# Substitutions in a minibinder against a DnaB-like helicase domain

The target is a protein from Amycolatopsis containing a DnaB-like helicase N-terminal domain. Its binding site is mostly helical, with adjoining loops, and mixes nonpolar side chains with charged ones. The binder has 67 residues, arranged as two helices joined by a loop.

Target sequence: MDSALLNPEHQFLGCLMQLPIDPVRRALTGMRPSDLADPAASFVLHLAIRAVAAAQPPTPVVLFEHAHELAARPRCSRLREIALWIANVYEVAPLAPEQHVLYLKAAVLKVAWRRAVAEYAQRLLQAVTESPSHDLRALADDTEALDELWARYEAARQQHCVVPRPEVAA

Starting binder: QSLFELYRLVRLTRLVRLFAMLLSFARRYYEFLREDGEDDGDADEEVEEFLDELFDLFLERLRRFLR

Co-folded model of the target and the binder:
């Protein structure tokens, strides 16, 4: 089995490319391009956000249109590369995007949070040996970005685990 | 029987959609080049190279489907 095809960032974007705009808007809530580790995936997420802002579902052709709008030159090999990247991701995307997209969202944010924690831990270790005590104290208190990312992950988890819609207003 | 046939239909449908999408990419790329001032001959050459890349991708996926 090709483990590269199980990349949750790619699988998440593949779901977005198959969904109508309302499920895409719900899936994009709380997502940012900086949450993704793969630069091509981060860029395509940015394209999807642009597409939704323009009231367009982020189909492969719509994403390609937005990539062209952002390109510095038309004969850029990166424009052809991103088209091939989009086609590859679309072809191997989950077959039931409605059933997978929110769980993949949570998976992407969990990995992003773990990565951010690891980076913060490295900054702390470096500061212990290289920084004055007041700078280390400030860094040790500087957890707002991690807390915000965790909150977005928790919201995505709850989105994925939605209980049946309440039918009764009373 | 019917579950395997449904799965093959979904895969075939996806392959047909892939082909249509790749043709759309090639057409849009040609139009991008023209919008940006390339003459028709230069645009034709760029699109031909892109089409080769797209067909290689499609043929690889077609081979997988036929297995």
């Amino acid at each position: 089995m090709d483990s590269a095809l199980l990349n949750p960032e790619h699988q998440f974007l593949g779901c977005l490319m198959q969904l109508p705009i309302d499920p895409v808007r719900r899936a994009l809530t709380g997502m940012r391009p900086s949450d993704l580790a793969d630069p091509a995936a981060s860029f395509v997420l940015h394209l999807a956000i642009r597409a939704v802002a323009a009231a367009q579902p982020p189909t492969p052709v719509v994403l390609f249109e937005h990539a062209h709008e952002l390109a510095a030159r038309p004969r850029c090999s990166r424009l052809r590369e991103i088209a091939l990247w989009i086609a590859n991701v679309y072809e191997v995307a989950p077959l039931a995007p409605e059933q997978h997209v929110l769980y993949l969202k949570a998976a992407v944010l969990k990995v992003a949070w773990r990565r951010a924690v690891a980076e913060y831990a490295q900054r702390l270790l470096q500061a212990v040996t290289e920084s004055p005590s007041h700078d280390l104290r400030a860094l040790a208190d500087d957890t707002e970005a991690l807390d915000e990312l965790w909150a977005r992950y928790e919201a995505a988890r709850q989105q994925h685990c939605v209980v049946p819609r309440p039918e009764v207003a009373a | 029987q019917s579950l395997f046939e449904l799965y093959r239909l979904v895969r075939l449908t996806r392959l047909v959609r892939l082909f249509a999408m790749l043709l759309s990419f090639a057409r849009r790329y040609y139009e991008f080049l023209r919008e940006d001032g390339e003459d028709d001959g230069d645009a034709d050459e760029e699109v031909e190279e892109f089409l080769d890349e797209l067909f290689d991708l499609f043929l690889e996926r077609l081979r997988r489907f036929l297995r």

Every structure and outcome here comes from computation, and none from an assay. Each mutant is made from, and compared with, the baseline, meaning the best design so far.

## L22M/R61N

Q: What is the predicted consequence of L22M/R61N for target engagement?

A: Probably no change, so the baseline stays. In the binder's first helix, Leu22 only grazes target Ala87, and Met22 finds no lasting partner. In the second helix, Arg61 hydrogen-bonds to target Asn88 and forms a salt bridge with Glu91. The shorter, neutral Asn61 merely rests against Glu91, so those bonds seem dispensable in this pairing.

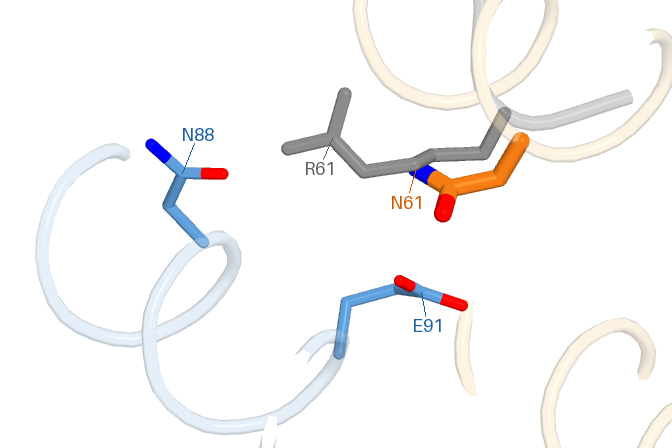
R61N beside target Asn88 and Glu91, with the old side chain gray, the new one orange and target residues blue. In every panel, a dashed line is a polar contact in that particular model; some don't hold up in repeat predictions, and the text doesn't count them.

## F50E

Q: Judge the F50E mutant: does predicted binding drop?

A: Yes, steeply, and it is set aside. Phe50, in the binder's second helix, lies against target Phe64, Arg80 and Ala83. With glutamate there, no reliable binding arrangement emerges. A carboxylate is probably a poor replacement for a ring in this largely nonpolar spot, even with an arginine nearby.

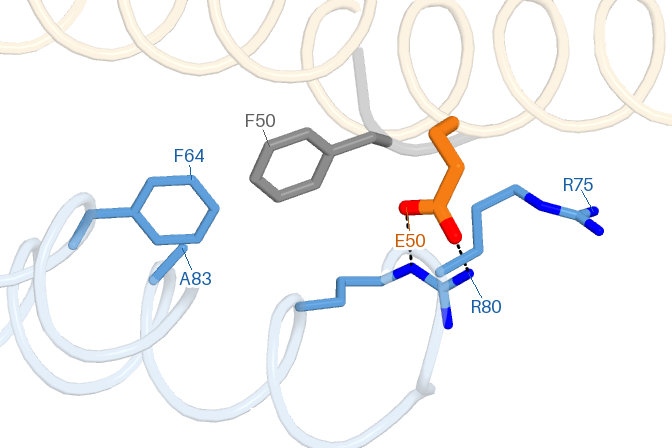
F50E with target Phe64, Arg75, Arg80 and Ala83.

## L18N

Q: Is predicted binding enhanced by L18N?

A: No, it is greatly diminished, and the baseline stays. Leu18, in the binder's first helix, touches target Ala87 and Glu91. Asn18 contacts Tyr90 and Glu91 but leaves Ala87, while binder Arg14 loses its hydrogen bond to the Glu91 backbone. A small polar amide likely covers this surface less well than leucine.

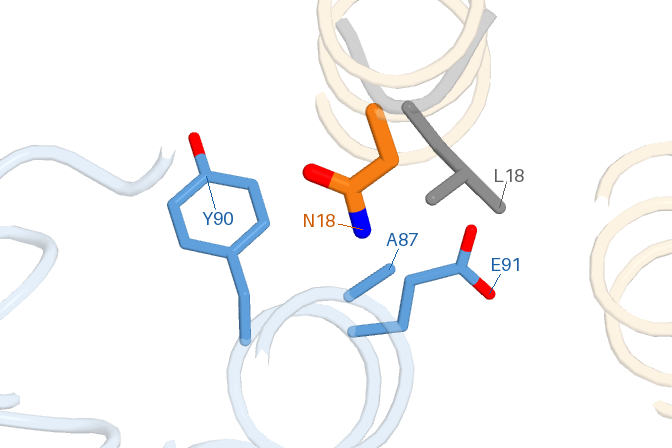
L18N with target Ala87, Tyr90 and Glu91.

## R28Q

Q: What does the prediction say about target engagement after R28Q?

A: Probably stronger engagement, and this mutant becomes the baseline. Arg28, in the binder's first helix, leans on target Phe64 and pairs with Glu65. Gln28 gives up the salt bridge, keeps Phe64 and hydrogen-bonds to the Val61 backbone. Binder Tyr29 shifts from Phe64 to His68. A compact amide may fit here better than a long charged chain.

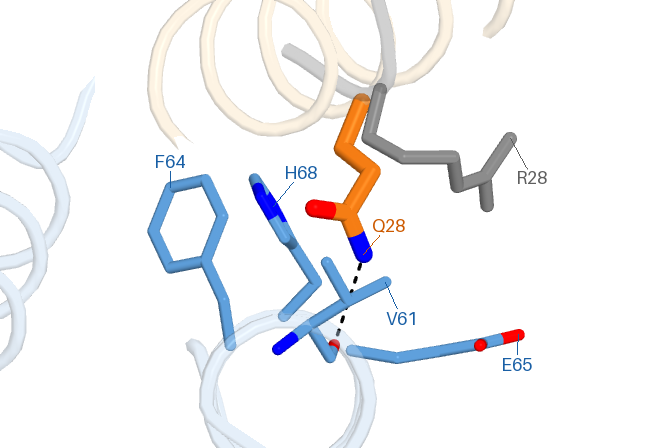
R28Q with target Val61, Phe64, Glu65 and His68.

## F32W

Q: Does computed binding drop with F32W?

A: No, it holds steady, and the baseline is unchanged. Phe32, late in the binder's first helix, meets target His68, Pro74 and Leu79. The larger Trp32 covers Phe64, Glu65 and His68, while binder Gln28 loses its bond to the Val61 backbone. The gains and losses may cancel.

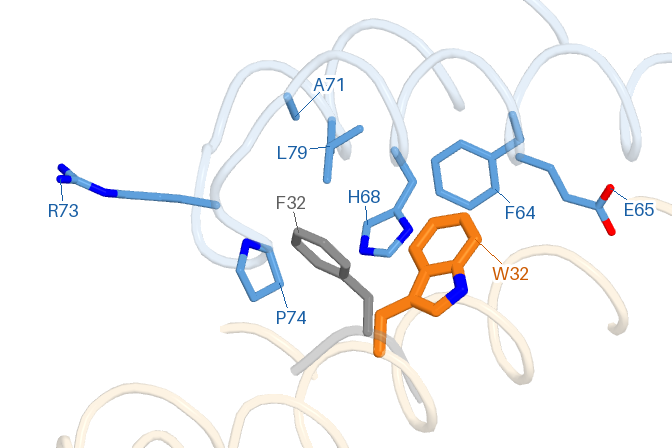
F32W with target Phe64, Glu65, His68, Pro74 and Leu79 among the residues drawn.

## E53K

Q: Is binding expected to be enhanced by E53K?

A: No, the prediction is diminished binding, so Glu53 stays. From the binder's second helix, it forms a salt bridge with target Arg80 and touches Leu84. Lys53 keeps only the Leu84 contact. Reversing the charge plausibly turns attraction to Arg80 into repulsion.

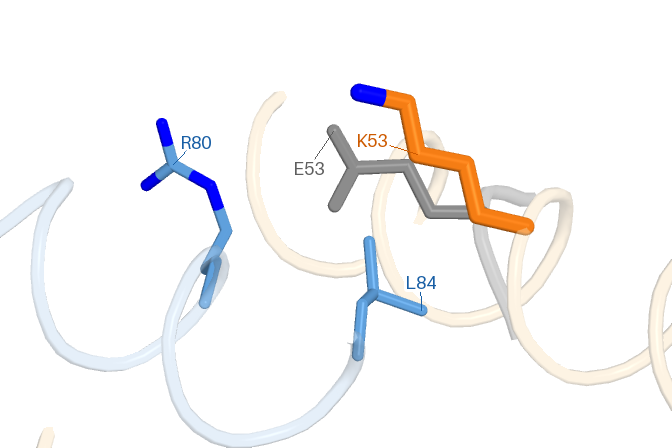
E53K with target Arg80 and Leu84.

## F25I

Q: What is the predicted consequence of F25I for engagement?

A: Probably much weaker engagement, and the mutant is dropped. Phe25, in the binder's first helix, spans target Pro60, Val61, Phe64, Ala83 and Ile86. Ile25 no longer reaches Ala83 or Ile86. Both side chains are hydrophobic, so the ring's size and shape appear to matter.

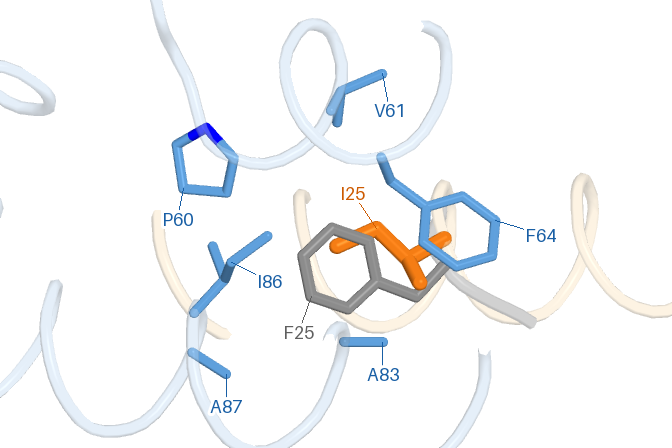
F25I with target Pro60, Val61, Phe64, Ala83, Ile86 and Ala87.

## D39N

Q: Judge D39N: does modelled binding drop?

A: No, it holds steady, and the baseline stays. Position 39 lies in the binder's loop, where neither aspartate nor asparagine keeps a contact with the target. That is probably why removing the charge matters little.

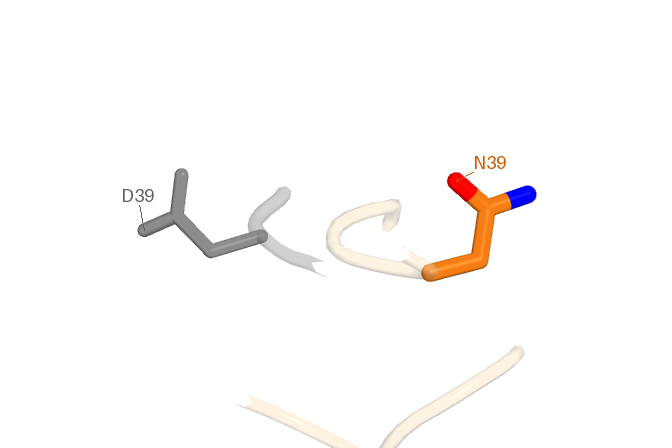
D39N, with the old binder laid onto the new pose and no target residue near enough to draw.

## M21I

Q: Is predicted binding enhanced by M21I?

A: Yes, enhanced, and M21I joins R28Q in the baseline. Met21, in the binder's first helix, touches target Pro60, Ala87 and Tyr90. Ile21 keeps Pro60 and Tyr90 but releases Ala87. Elsewhere, binder Arg14 settles against Tyr90 and binder Arg64 pairs with target Asp2. The stiffer, branched side chain may seat the helix better, although its own contacts do not explain the gain.

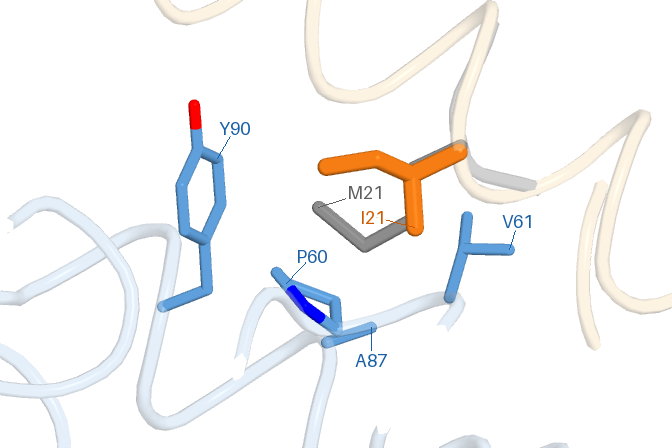
M21I with target Pro60, Val61, Ala87 and Tyr90.

## F32W on the R28Q/M21I baseline

Q: What consequence is predicted for F32W in this background?

A: Probably no change in engagement, so Phe32 stays. Trp32 keeps target His68 and Leu79 and trades Pro74 for Phe64 and Glu65. Binder Arg14 and Tyr29 gain hydrogen bonds to the target backbone, without overall benefit. The position seems to accept either aromatic side chain.

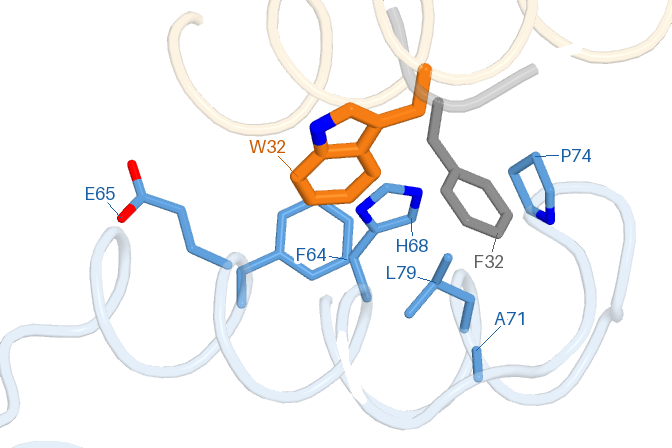
F32W with target Phe64, Glu65, His68, Ala71, Pro74 and Leu79.

## Q28Y/F32I

Q: Judge Q28Y/F32I: does predicted binding drop?

A: Yes, it drops, and neither substitution is kept. Binder Gln28 hydrogen-bonds to target Glu65 and the Val61 backbone. Tyr28 loses those bonds, lying across Phe64, Glu65 and His68 and bonding to His68. One helical turn away, Ile32 retains His68 and Pro74 but misses Leu79. Either substitution could be responsible.

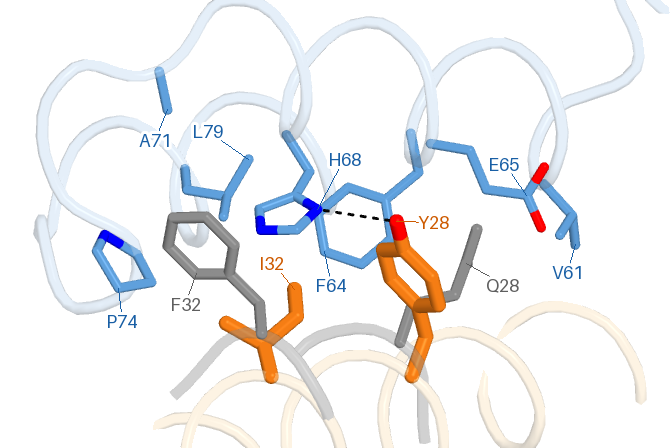
Q28Y/F32I with target Val61, Phe64, Glu65, His68, Ala71, Pro74 and Leu79.

## L22F/L54R

Q: Is computed binding enhanced by L22F/L54R?

A: No, it is severely diminished, and the baseline stays. Binder Leu22 and Leu54, on different helices, only brush target Ala87 and Leu84, respectively. The mutant yields no trustworthy complex, so its contacts cannot be read. A bulky ring or a new charge might disturb the interface or the binder's own packing.

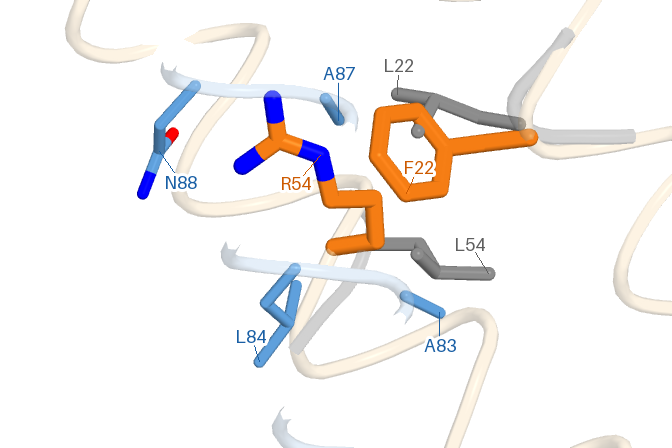
L22F/L54R with target Ala83, Leu84, Ala87 and Asn88.

## L3P/R17V

Q: How is L3P/R17V predicted to affect engagement?

A: Probably no change, and neither is carried forward. Proline tends to break helices, but position 3 is near the binder's tip and stays clear of the target. Further along, Val17 rests on target Tyr90, which Arg17 scarcely reaches. That added contact brings no evident gain in this pairing.

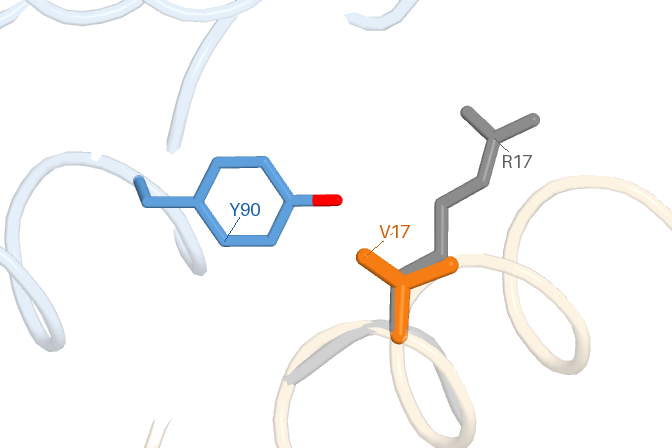
R17V with target Tyr90.

## Y7F/E46L

Q: Does modelled binding drop with Y7F/E46L?

A: No, it holds steady, and the baseline stays. Early in the binder's first helix, Phe7 touches target Leu95 just as Tyr7 does, suggesting the hydroxyl is unnecessary. In the second helix, Glu46 has a salt bridge and a backbone hydrogen bond with target Arg80, whereas Leu46 lies against Arg75. Other binder glutamates may satisfy Arg80 well enough.

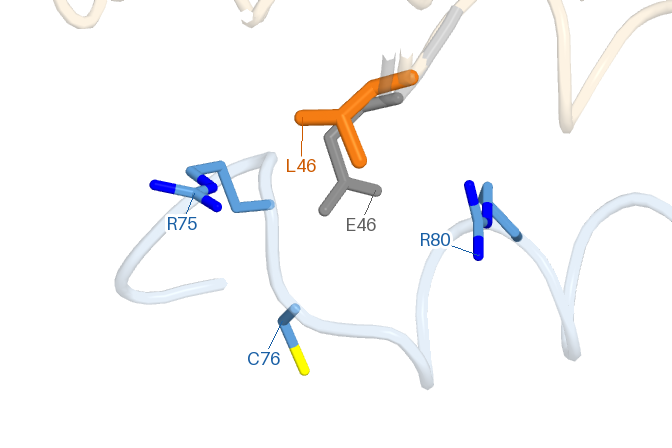
E46L with target Arg75, Cys76 and Arg80.

## R11K/R61K

Q: Is predicted binding enhanced by R11K/R61K?

A: Yes, enhanced, and both substitutions enter the baseline. Arg11, in the binder's first helix, has no lasting partner, but Lys11 forms a salt bridge with target Glu91 and touches Leu95. Lys61 preserves the arginine's links to Asn88 and Glu91, and binder Leu18 gains Tyr90. Flanking Glu91 with lysines from both helices may help, though neither substitution is tested alone.

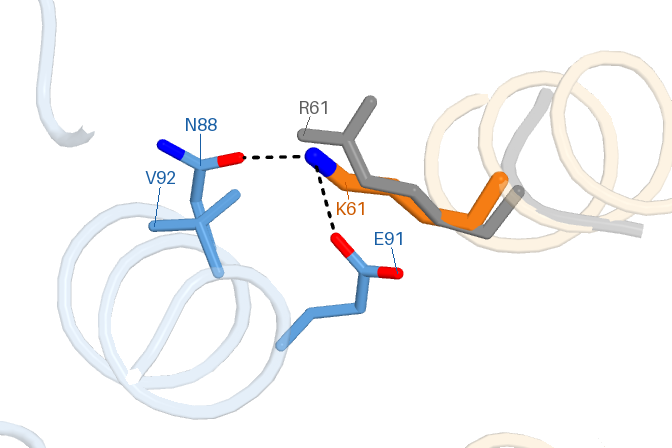
R61K with target Asn88, Glu91 and Val92.

## L54M/K61T

Q: What is the predicted consequence of L54M/K61T?

A: Probably weaker engagement, so the baseline stays. Binder Met54 contacts target Leu84 more firmly than Leu54 does. The short Thr61 still touches Glu91 but loses that salt bridge and the Asn88 hydrogen bond, and binder Lys11 loses its Glu91 bridge too. These combined losses may matter, but L22M/R61N tolerates an uncharged residue 61, so threonine cannot simply be blamed.

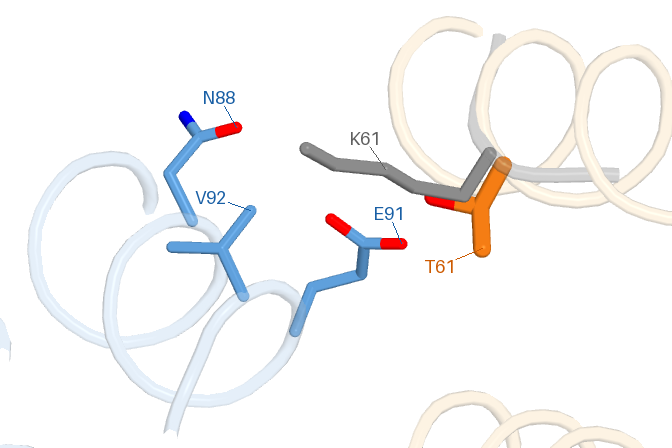
K61T with target Asn88, Glu91 and Val92.

## L18A

Q: Judge L18A: does computed binding drop?

A: Yes, sharply, and Leu18 is retained. This binder leucine now covers target Ala87, Tyr90 and Glu91, while alanine reaches only Glu91. Binder Tyr7 and Lys11 also come away from target Leu95. Together with L18N, this suggests the position needs nonpolar bulk.

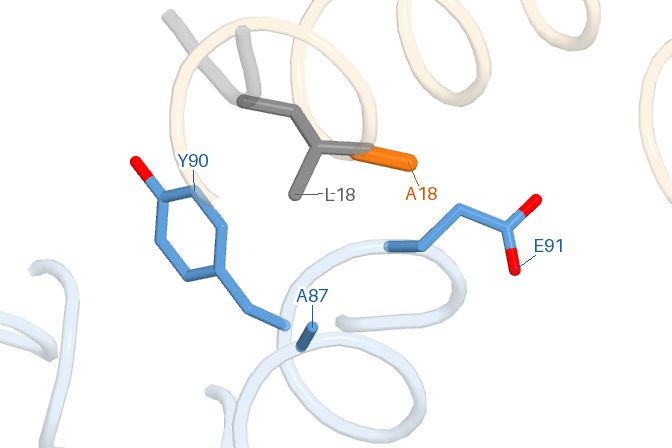
L18A with target Ala87, Tyr90 and Glu91.

## L33V/E49G

Q: Is binding expected to be enhanced by L33V/E49G?

A: No, the prediction is essentially unaltered, and the baseline stays. Neither Leu33 nor Val33, late in the binder's first helix, holds a target contact. In the second helix, Glu49 lies against target Arg80 and forms a salt bridge, while Gly49 hardly meets it. This bridge appears expendable, perhaps because binder Glu46 and Glu53 remain.

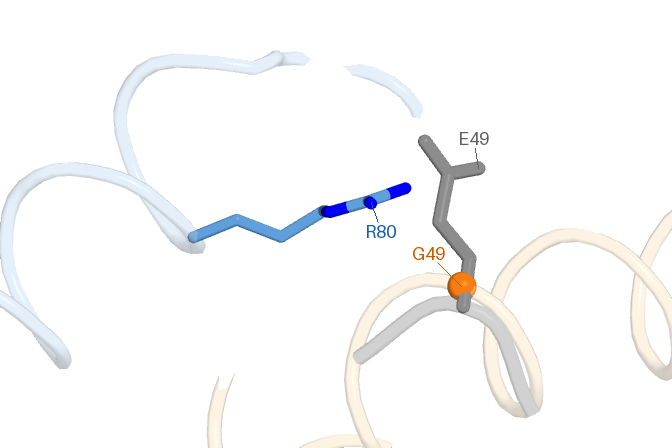
E49G with target Arg80.

## E49N/F50T

Q: What is predicted for target engagement with E49N/F50T?

A: Probably far weaker engagement, and the mutant is not kept. Binder Asn49 loses the salt bridge to target Arg80. Thr50 still touches Arg80 but gives up the ring's contacts with Phe64 and Ala83. Since L33V/E49G is tolerated and F50E alone is very damaging, losing the ring is the likelier cause.

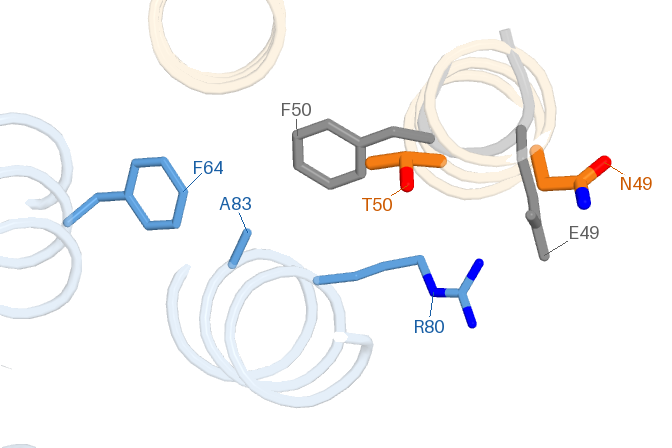
E49N/F50T with target Phe64, Arg80 and Ala83.

## The best design

The best design carries R11K/M21I/R28Q/R61K. It is predicted to bind far better than the starting binder, and its interface is modelled with confidence.

Final binder: QSLFELYRLVKLTRLVRLFAILLSFARQYYEFLREDGEDDGDADEEVEEFLDELFDLFLEKLRRFLR

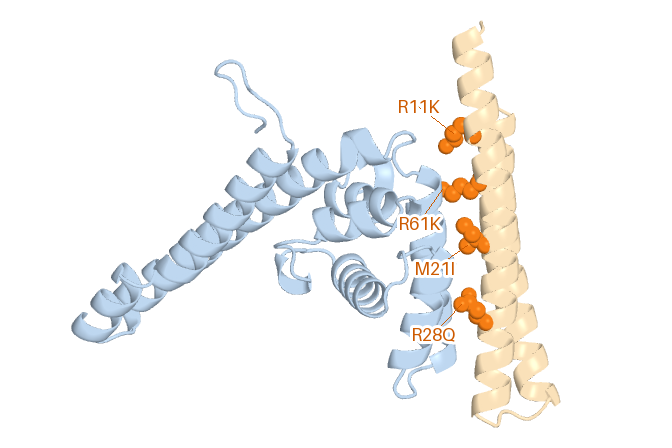
The whole final complex, with the target pale blue, the binder pale orange and side chains that differ from the start as orange spheres.

## What this target wants from a binder

The predictions favor a hydrophobic center built on binder Leu18, Phe25 and Phe50. Leucine covers target Ala87, Tyr90 and Glu91, while the two rings share the surface around Phe64 and Ala83. Beside them, the predictions prefer isoleucine to methionine at binder position 21, against target Pro60 and Tyr90. They prefer glutamine to arginine at 28, near the target's Val61 backbone, and accept phenylalanine or tryptophan at 32.

Around this center, they favor complementary charge. Binder Glu53 faces target Arg80, and binder Lys11 and Lys61, favored as a pair, face Glu91. Binder Arg14 hydrogen-bonds to target Gln18 and the backbone of Glu91, Ala93 and Pro94, although no mutant tests it. Binder positions 3, 7, 17, 33, 39, 46 and 49 tolerate the substitutions tried.

The predictions argue against smaller or polar side chains at binder positions 18, 25 and 50, and against a positive charge at 53. They also disfavor the combinations Q28Y/F32I, L54M/K61T and, especially, L22F/L54R.